Q: The target is ribonuclease VapC from Janthinobacterium: MGAYLVDTDVIVAARKGSAAPAGVVAFFEQIAPEDRYVPVQVIAELRAGIQPSWRREAALDALALEGWLEAVLAEYAPRLLEFDLDCALVCARLQGRGTMLSVDRQIAAMGIAYGLTVVSGRLDSFAAQGLRLENPFK

The starting antibody Fv, numbered sequentially along each chain, is: VH: QVQLVQSGAEVKKPGASVKVSCKASGYTFTSHAIHWVRQAPGQGLEWMGYINPKNGETKYNEKFRGKATMTSDTSASTAYMELSSLRSDDTAVYYCARRLGNWSGLAYWGQGTTVTVSS VL: DIVMTQSPSTLSASVGDRVTITCKASQDVWFDVAWYQQKPGKAPKLLISDTFFLASGVPSRFSGSGSGTEFTLTISSLQPDDFATYFCQQAWSPPRTFGQGTKLEIK

This is the structural model for those sequences.
């Protein structure tokens, strides 16, 4: 039972509680909160995706999503991971190419640099030598 | 039990207009927008727009601006869509639909209203 | 308008097969993708909302995944009731747009 670096899709899926995919529910039930880390890039993706200007059908949806993001930040505050120099150097050495500094490549580099298992439904996006991956959607 | 029941099939000549109704029950009518979706024979689905019965706000797919007019009657819990200046390519099944709670998907659909435009 | 491109357009499969239908968006739609099933003469039926969430009463053999521009509907073990046409839809930016559909046929 190692520690985990949690991708955006897992956090978004978990928002629905017991209505989340069963493997996502099981992951959060089985892995202690202190073993779950979030890269700061995921917070940026969450913030960008809940911006009120994109959700025109109901203002109440926007308020609920803002409250949800505040709860995510509060839960993960001590376990938010930054992309530092060590991560940047690992990122520069990764094989396989999307864009040079894609968010996915940065997160993969953080998984390697911090020795964490990346948990995501998008395993192909993070494939890199020396990186452990887990898909809770399966 | 959320239910959307639409008016019956219509046959019209080119140039006429038609008004399709969608009666909602099983929830507070003003709590959700009513969406309209069309499907031409043998074709895929096209989103036409929505009306929010709470305040009368509409959003139209630009393709249907000027063709479709969406209204609602809160006292009858009924949404309407009027199609004007009908052409043969307006022949389609027209659906009303409502979202699943505050999720993005359209979970509740009317049975569809077939509008046939022929000379 | 955001274009949703489904593949394949037609899929032949047998009962018990695992099938995958993909949908690509012309720009980032975050997680605002739904999947619908439609049988001839019937209204569409919502299967999955917001990429991952099964609608009430939808069997667990249906699952969804994806983010951004690429989304997948998977049926883990086909049943006779699953032969139908499937549509994806983005709800991120008006107008909402559907994919062109995937007809799933018995082999």

All structures and binding effects here are computed, not measured.

Light-chain Phe53 rests against target Ala13, Lys16 and Ala20. With histidine in its place, is binding up, down or flat?

A: Predicted binding is sharply down. No reliable binding pose emerges, suggesting that histidine is too polar for a patch of alanine methyl groups and lysine's hydrocarbon stem.

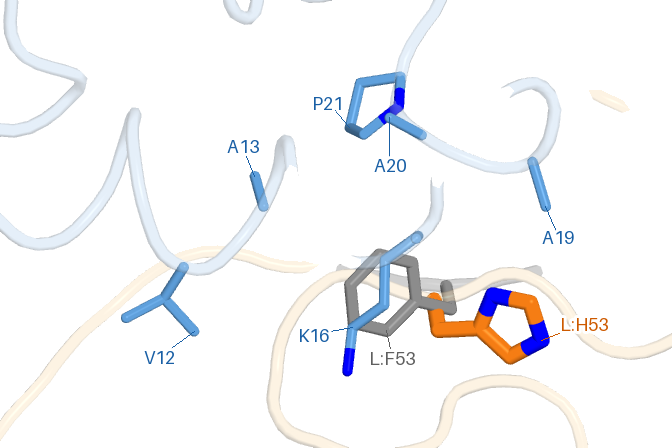
Histidine (orange) replaces light-chain Phe53 (gray), with target residues including Ala13, Lys16 and Ala20 in blue. The close-ups each come from a single predicted structure, whose polar contacts are dashed; the text counts only contacts that most of the models share.

Q: Light-chain Pro94 has no consistent target contact. Does a variant with aspartate there bind more tightly than the starting design?

A: Yes, it is predicted to, and it becomes the current lead. Aspartate makes no lasting contact either, but heavy-chain Arg99 now lies against target Glu57, and heavy-chain Asn102 hydrogen-bonds to target Lys16. The benefit seems indirect.

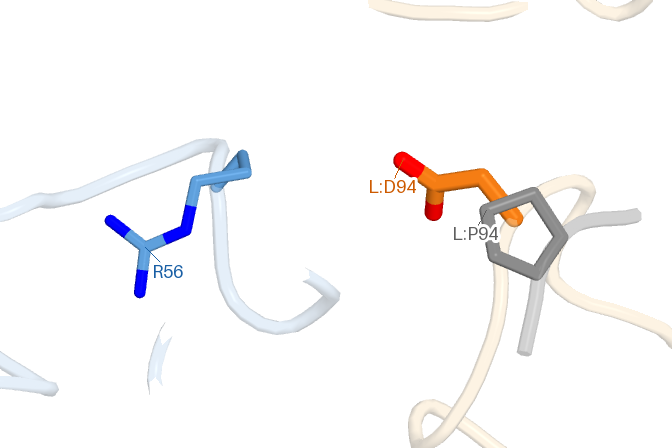
Aspartate replaces light-chain Pro94, shown with target Arg56.

Q: Heavy-chain Arg99 forms salt bridges with target Glu57 and Asp61. True or false: isoleucine in its place costs some binding.

A: True, modelled binding falls. Isoleucine only grazes target Ala58 and has no charge to offer the acidic pair, which probably explains the loss.

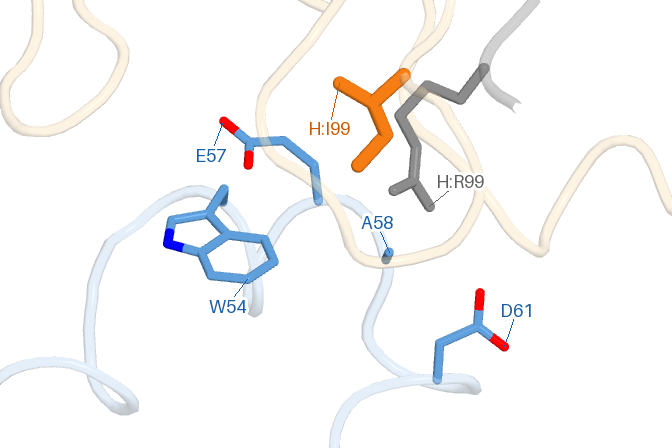
Isoleucine replaces heavy-chain Arg99, shown with target Glu57, Ala58 and Asp61.

Q: Light-chain Phe31 covers target Thr8, Asp9 and Val12. Does proline in its place weaken binding?

A: Yes, severely in the prediction, which leaves the pose uncertain. Proline probably cannot cover this helix as a flat ring does, and may also distort the antibody loop.

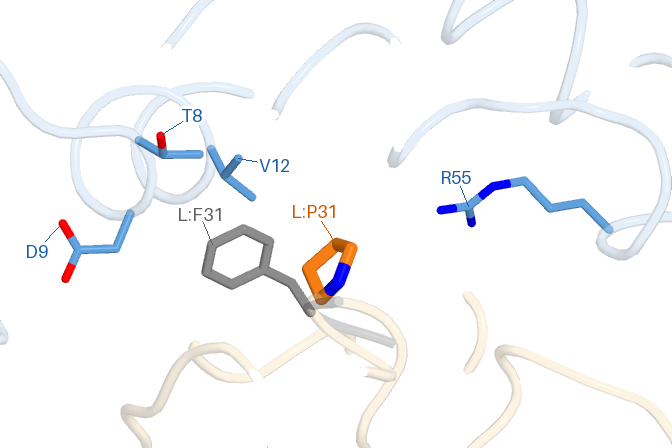
Proline replaces light-chain Phe31, overlaid on the earlier pose with target Thr8, Asp9 and Val12.

Q: Does tyrosine in place of that same Phe31 improve binding?

A: No, computed binding stays about the same, so phenylalanine remains. Tyrosine keeps the contacts and adds a hydrogen bond to the backbone of target Asp9. The shared ring appears to be what matters.

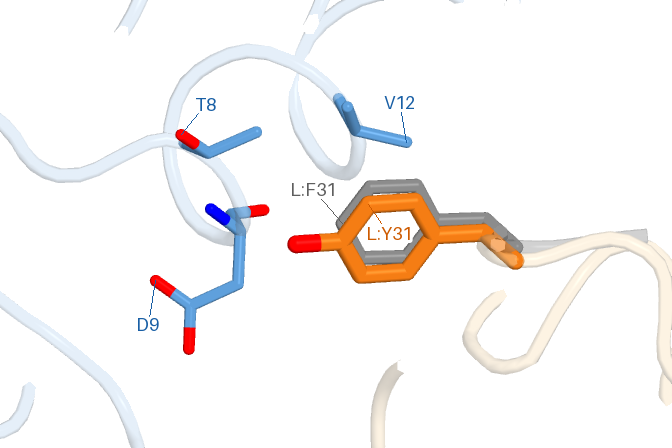
Tyrosine replaces light-chain Phe31, shown with target Thr8, Asp9 and Val12.

Q: Heavy-chain Gly101 has no regular partner on the target. What does leucine in its place do to the strength of the complex?

A: It is predicted to strengthen it, and this variant becomes the current lead. Leucine meets target Leu60, plausibly burying hydrophobic surface that glycine leaves open. Heavy-chain Asn102 also trades its earlier hydrogen bond for backbone ones with target Lys16 and Asp61.

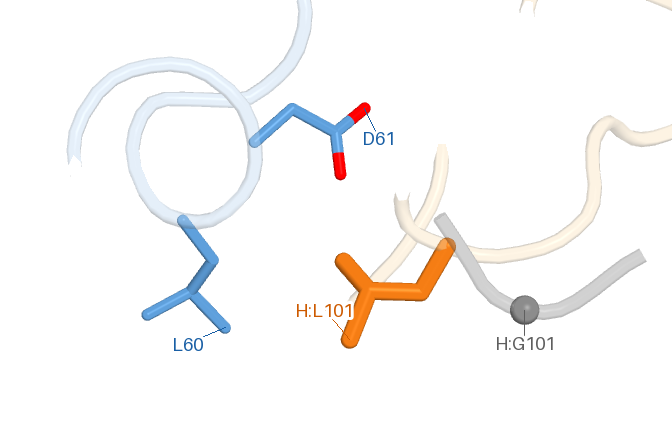
Leucine replaces heavy-chain Gly101, shown with target Leu60 and Asp61.

Q: While heavy-chain Asn102 makes those bonds, light-chain Asp50 just brushes target Arg15 and Lys16. With lysine in place of Asn102 and valine in place of Asp50, is binding up, down or flat?

A: Far down by computation, with no dependable pose. Adding a positive charge and removing a negative one near basic target residues may be unfavorable, but neither replacement can be blamed separately.

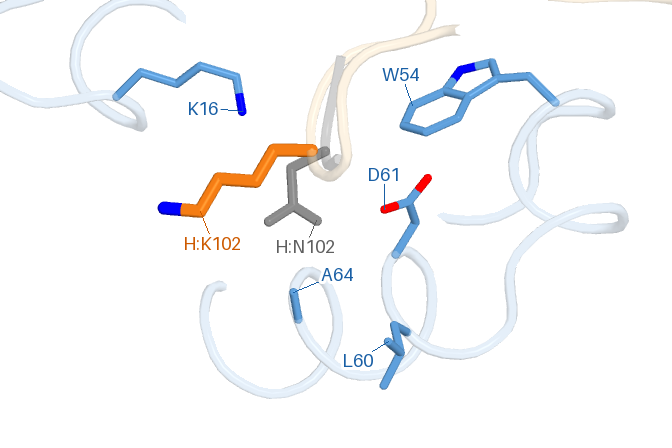
Lysine replaces heavy-chain Asn102, overlaid on the earlier pose with target Lys16 and Asp61.

Q: Light-chain Phe52 nestles against target Ala13, Pro21 and Phe137. Does a variant with valine there bind more tightly than the current lead?

A: No, predicted binding is much weaker. Valine touches the same residues, and heavy-chain Leu101 even gains contact with target Asp61, so the contacts alone don't explain it. Perhaps valine fills this hydrophobic space less completely.

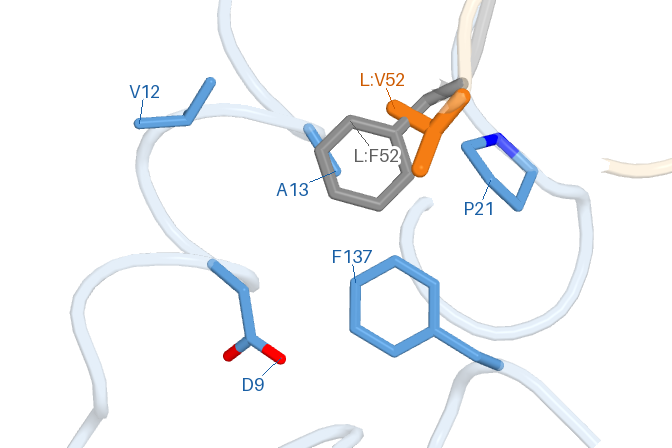
Valine replaces light-chain Phe52, shown with target Ala13, Pro21 and Phe137.

Q: Heavy-chain Tyr50 leans on target Glu57, while light-chain Asp94 has no stable contact. True or false: lysine in place of Tyr50, with methionine in place of Asp94, costs binding.

A: True, the expected loss is large, and the antibody cannot be placed with confidence. Losing the tyrosine ring, the earlier benefit of Asp94, or both could be responsible.

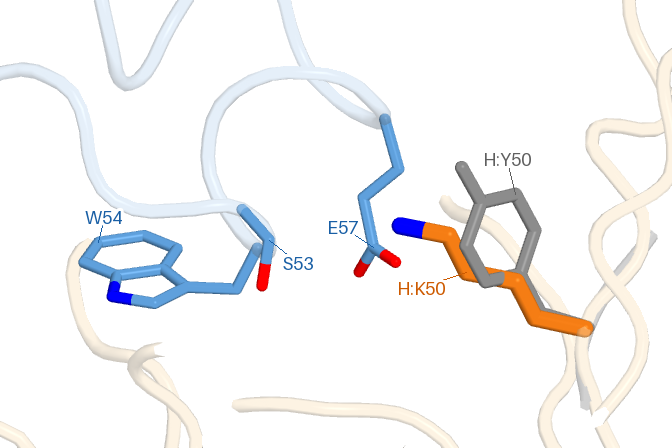
Lysine replaces heavy-chain Tyr50, overlaid on the earlier pose with target Ser53, Trp54 and Glu57.

Q: Heavy-chain Ser104 makes no persistent contact, and light-chain Phe53 now touches target Ala13, Lys16, Ala19 and Ala20. Does glycine in place of Ser104, with glutamine in place of Phe53, weaken binding?

A: Yes, modelled binding drops steeply, with no convincing pose. This echoes the histidine variant and fits a need for a nonpolar side chain at light-chain position 53, though glycine may contribute.

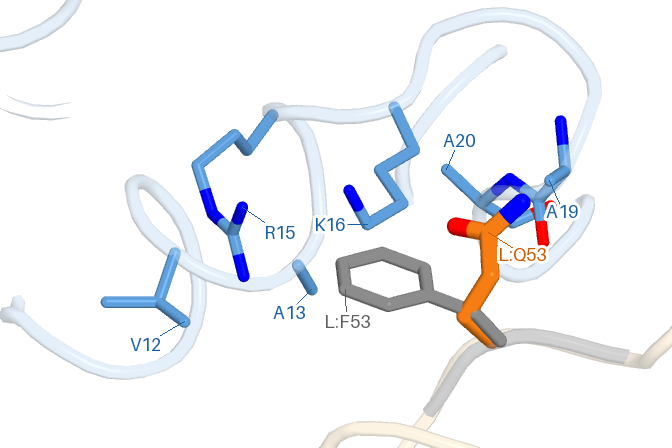
Glutamine replaces light-chain Phe53, overlaid on the earlier pose with target Ala13, Lys16, Ala19 and Ala20.

Q: Heavy-chain Asn102 has its backbone bonds with target Lys16 and Asp61. Does tryptophan in its place improve binding?

A: No, it is predicted to bind far worse. The bonds persist and the ring adds contacts with target Arg15, Ala64, Leu65 and Trp68. These don't explain the loss, though crowding is possible.

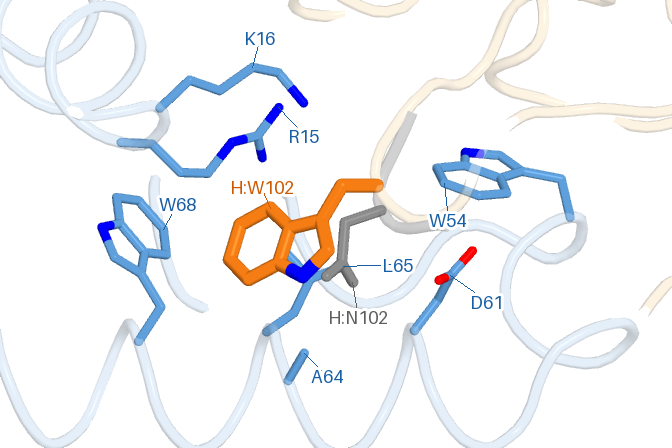
Tryptophan replaces heavy-chain Asn102, shown with target Arg15, Ala64, Leu65 and Trp68.

Q: Light-chain Asp32 forms a salt bridge with target Arg55, and light-chain Asp50 skims target Arg15 and Lys16. With alanine in place of Asp32 and arginine in place of Asp50, is binding up, down or flat?

A: Heavily down in the prediction, with the pose unresolved. The pair removes two acids and adds a base opposite positive target residues, a likely charge mismatch, though each replacement's share is unknown.

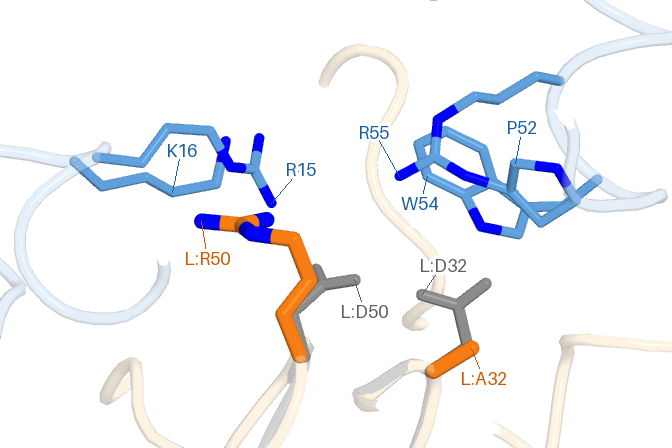
Alanine and arginine replace light-chain Asp32 and Asp50, overlaid on the earlier pose with target Arg15, Lys16 and Arg55.

Q: Heavy-chain Trp103 lies against target Lys16, and heavy-chain Ser104 still lacks a regular partner. With aspartate in place of Trp103 and valine in place of Ser104, does the variant bind more tightly?

A: Yes, computed binding is tighter, making this the current lead. Asp103 forms a salt bridge with target Lys16, Val104 grazes target Arg55, and light-chain Asp50 gains a salt bridge with target Arg15. Better charge matching is plausible, but neither replacement is tested alone.

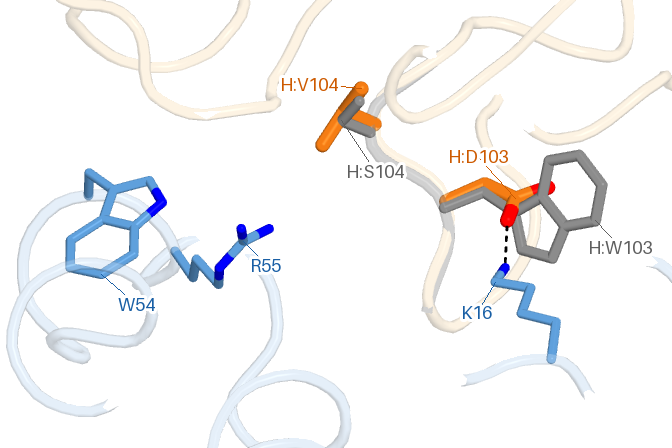
Aspartate and valine replace heavy-chain Trp103 and Ser104, shown with target Lys16, Trp54 and Arg55.

Q: Heavy-chain Arg99 still pairs with target Glu57 and Asp61. True or false: serine in its place costs binding.

A: True, predicted binding declines. Serine scarcely reaches Glu57, and light-chain Phe53 loses target Ala20, although heavy-chain Asp103 gains a salt bridge with target Arg15. As with isoleucine, the missing positive charge is the likely cause.

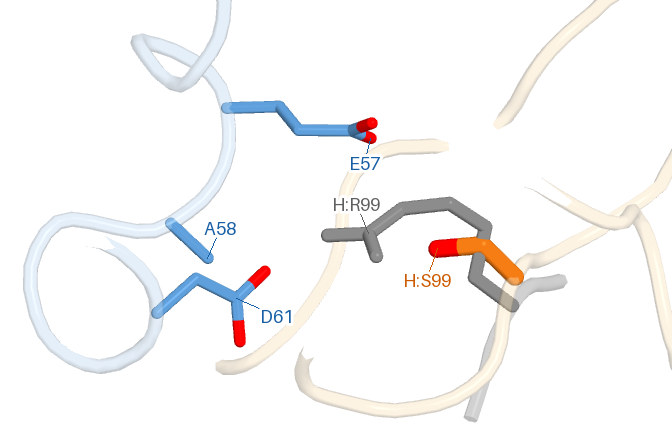
Serine replaces heavy-chain Arg99, shown with target Glu57, Ala58 and Asp61.

Q: Light-chain Asp50 has its salt bridge with target Arg15. What does glutamine in its place do to the strength of the complex?

A: Nothing notable is predicted, so aspartate stays. Glutamine hydrogen-bonds to Arg15, while heavy-chain Asp103 settles against target Lys16 and light-chain Trp92 against target Pro52. A neutral polar partner seems sufficient here.

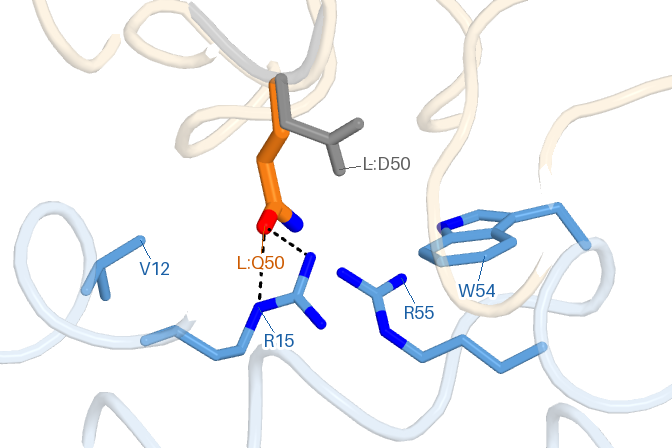
Glutamine replaces light-chain Asp50, shown with target Val12, Arg15, Trp54 and Arg55.

Q: Which variant is best overall?

A: The one with aspartate in place of light-chain Pro94, and leucine, aspartate and valine in place of heavy-chain Gly101, Trp103 and Ser104. It has a confidently modelled interface and is predicted to bind far better than the start.

Its sequence is: VH: QVQLVQSGAEVKKPGASVKVSCKASGYTFTSHAIHWVRQAPGQGLEWMGYINPKNGETKYNEKFRGKATMTSDTSASTAYMELSSLRSDDTAVYYCARRLLNDVGLAYWGQGTTVTVSS VL: DIVMTQSPSTLSASVGDRVTITCKASQDVWFDVAWYQQKPGKAPKLLISDTFFLASGVPSRFSGSGSGTEFTLTISSLQPDDFATYFCQQAWSDPRTFGQGTKLEIK

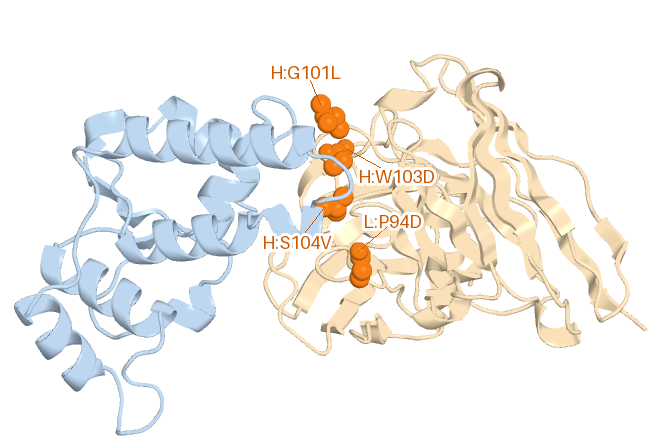
The final complex has the target in pale blue, the binder in pale orange and the changed side chains as orange spheres.

Q: What does this target want from a binder?

A: The predictions favor aromatic rings at light-chain positions 31, 52 and 53, against the target surface around Val12 and Ala13. Phenylalanine suits all three, and tyrosine also serves at 31. They favor hydrophobic leucine at heavy-chain 101, positive arginine at heavy-chain 99 facing target Glu57 and Asp61, and aspartate over proline at light-chain 94.

Opposite target Arg15, Lys16 and Arg55, they lean toward acids: light-chain Asp32 and Asp50, and heavy-chain Asp103 alongside Val104. That evidence comes from paired replacements, and glutamine does about as well at light-chain 50.

They argue against trading the light-chain rings for smaller side chains, removing the charge of heavy-chain Arg99, putting bulky tryptophan in place of heavy-chain Asn102 and, less certainly, adding positive charge near target Arg15 and Lys16.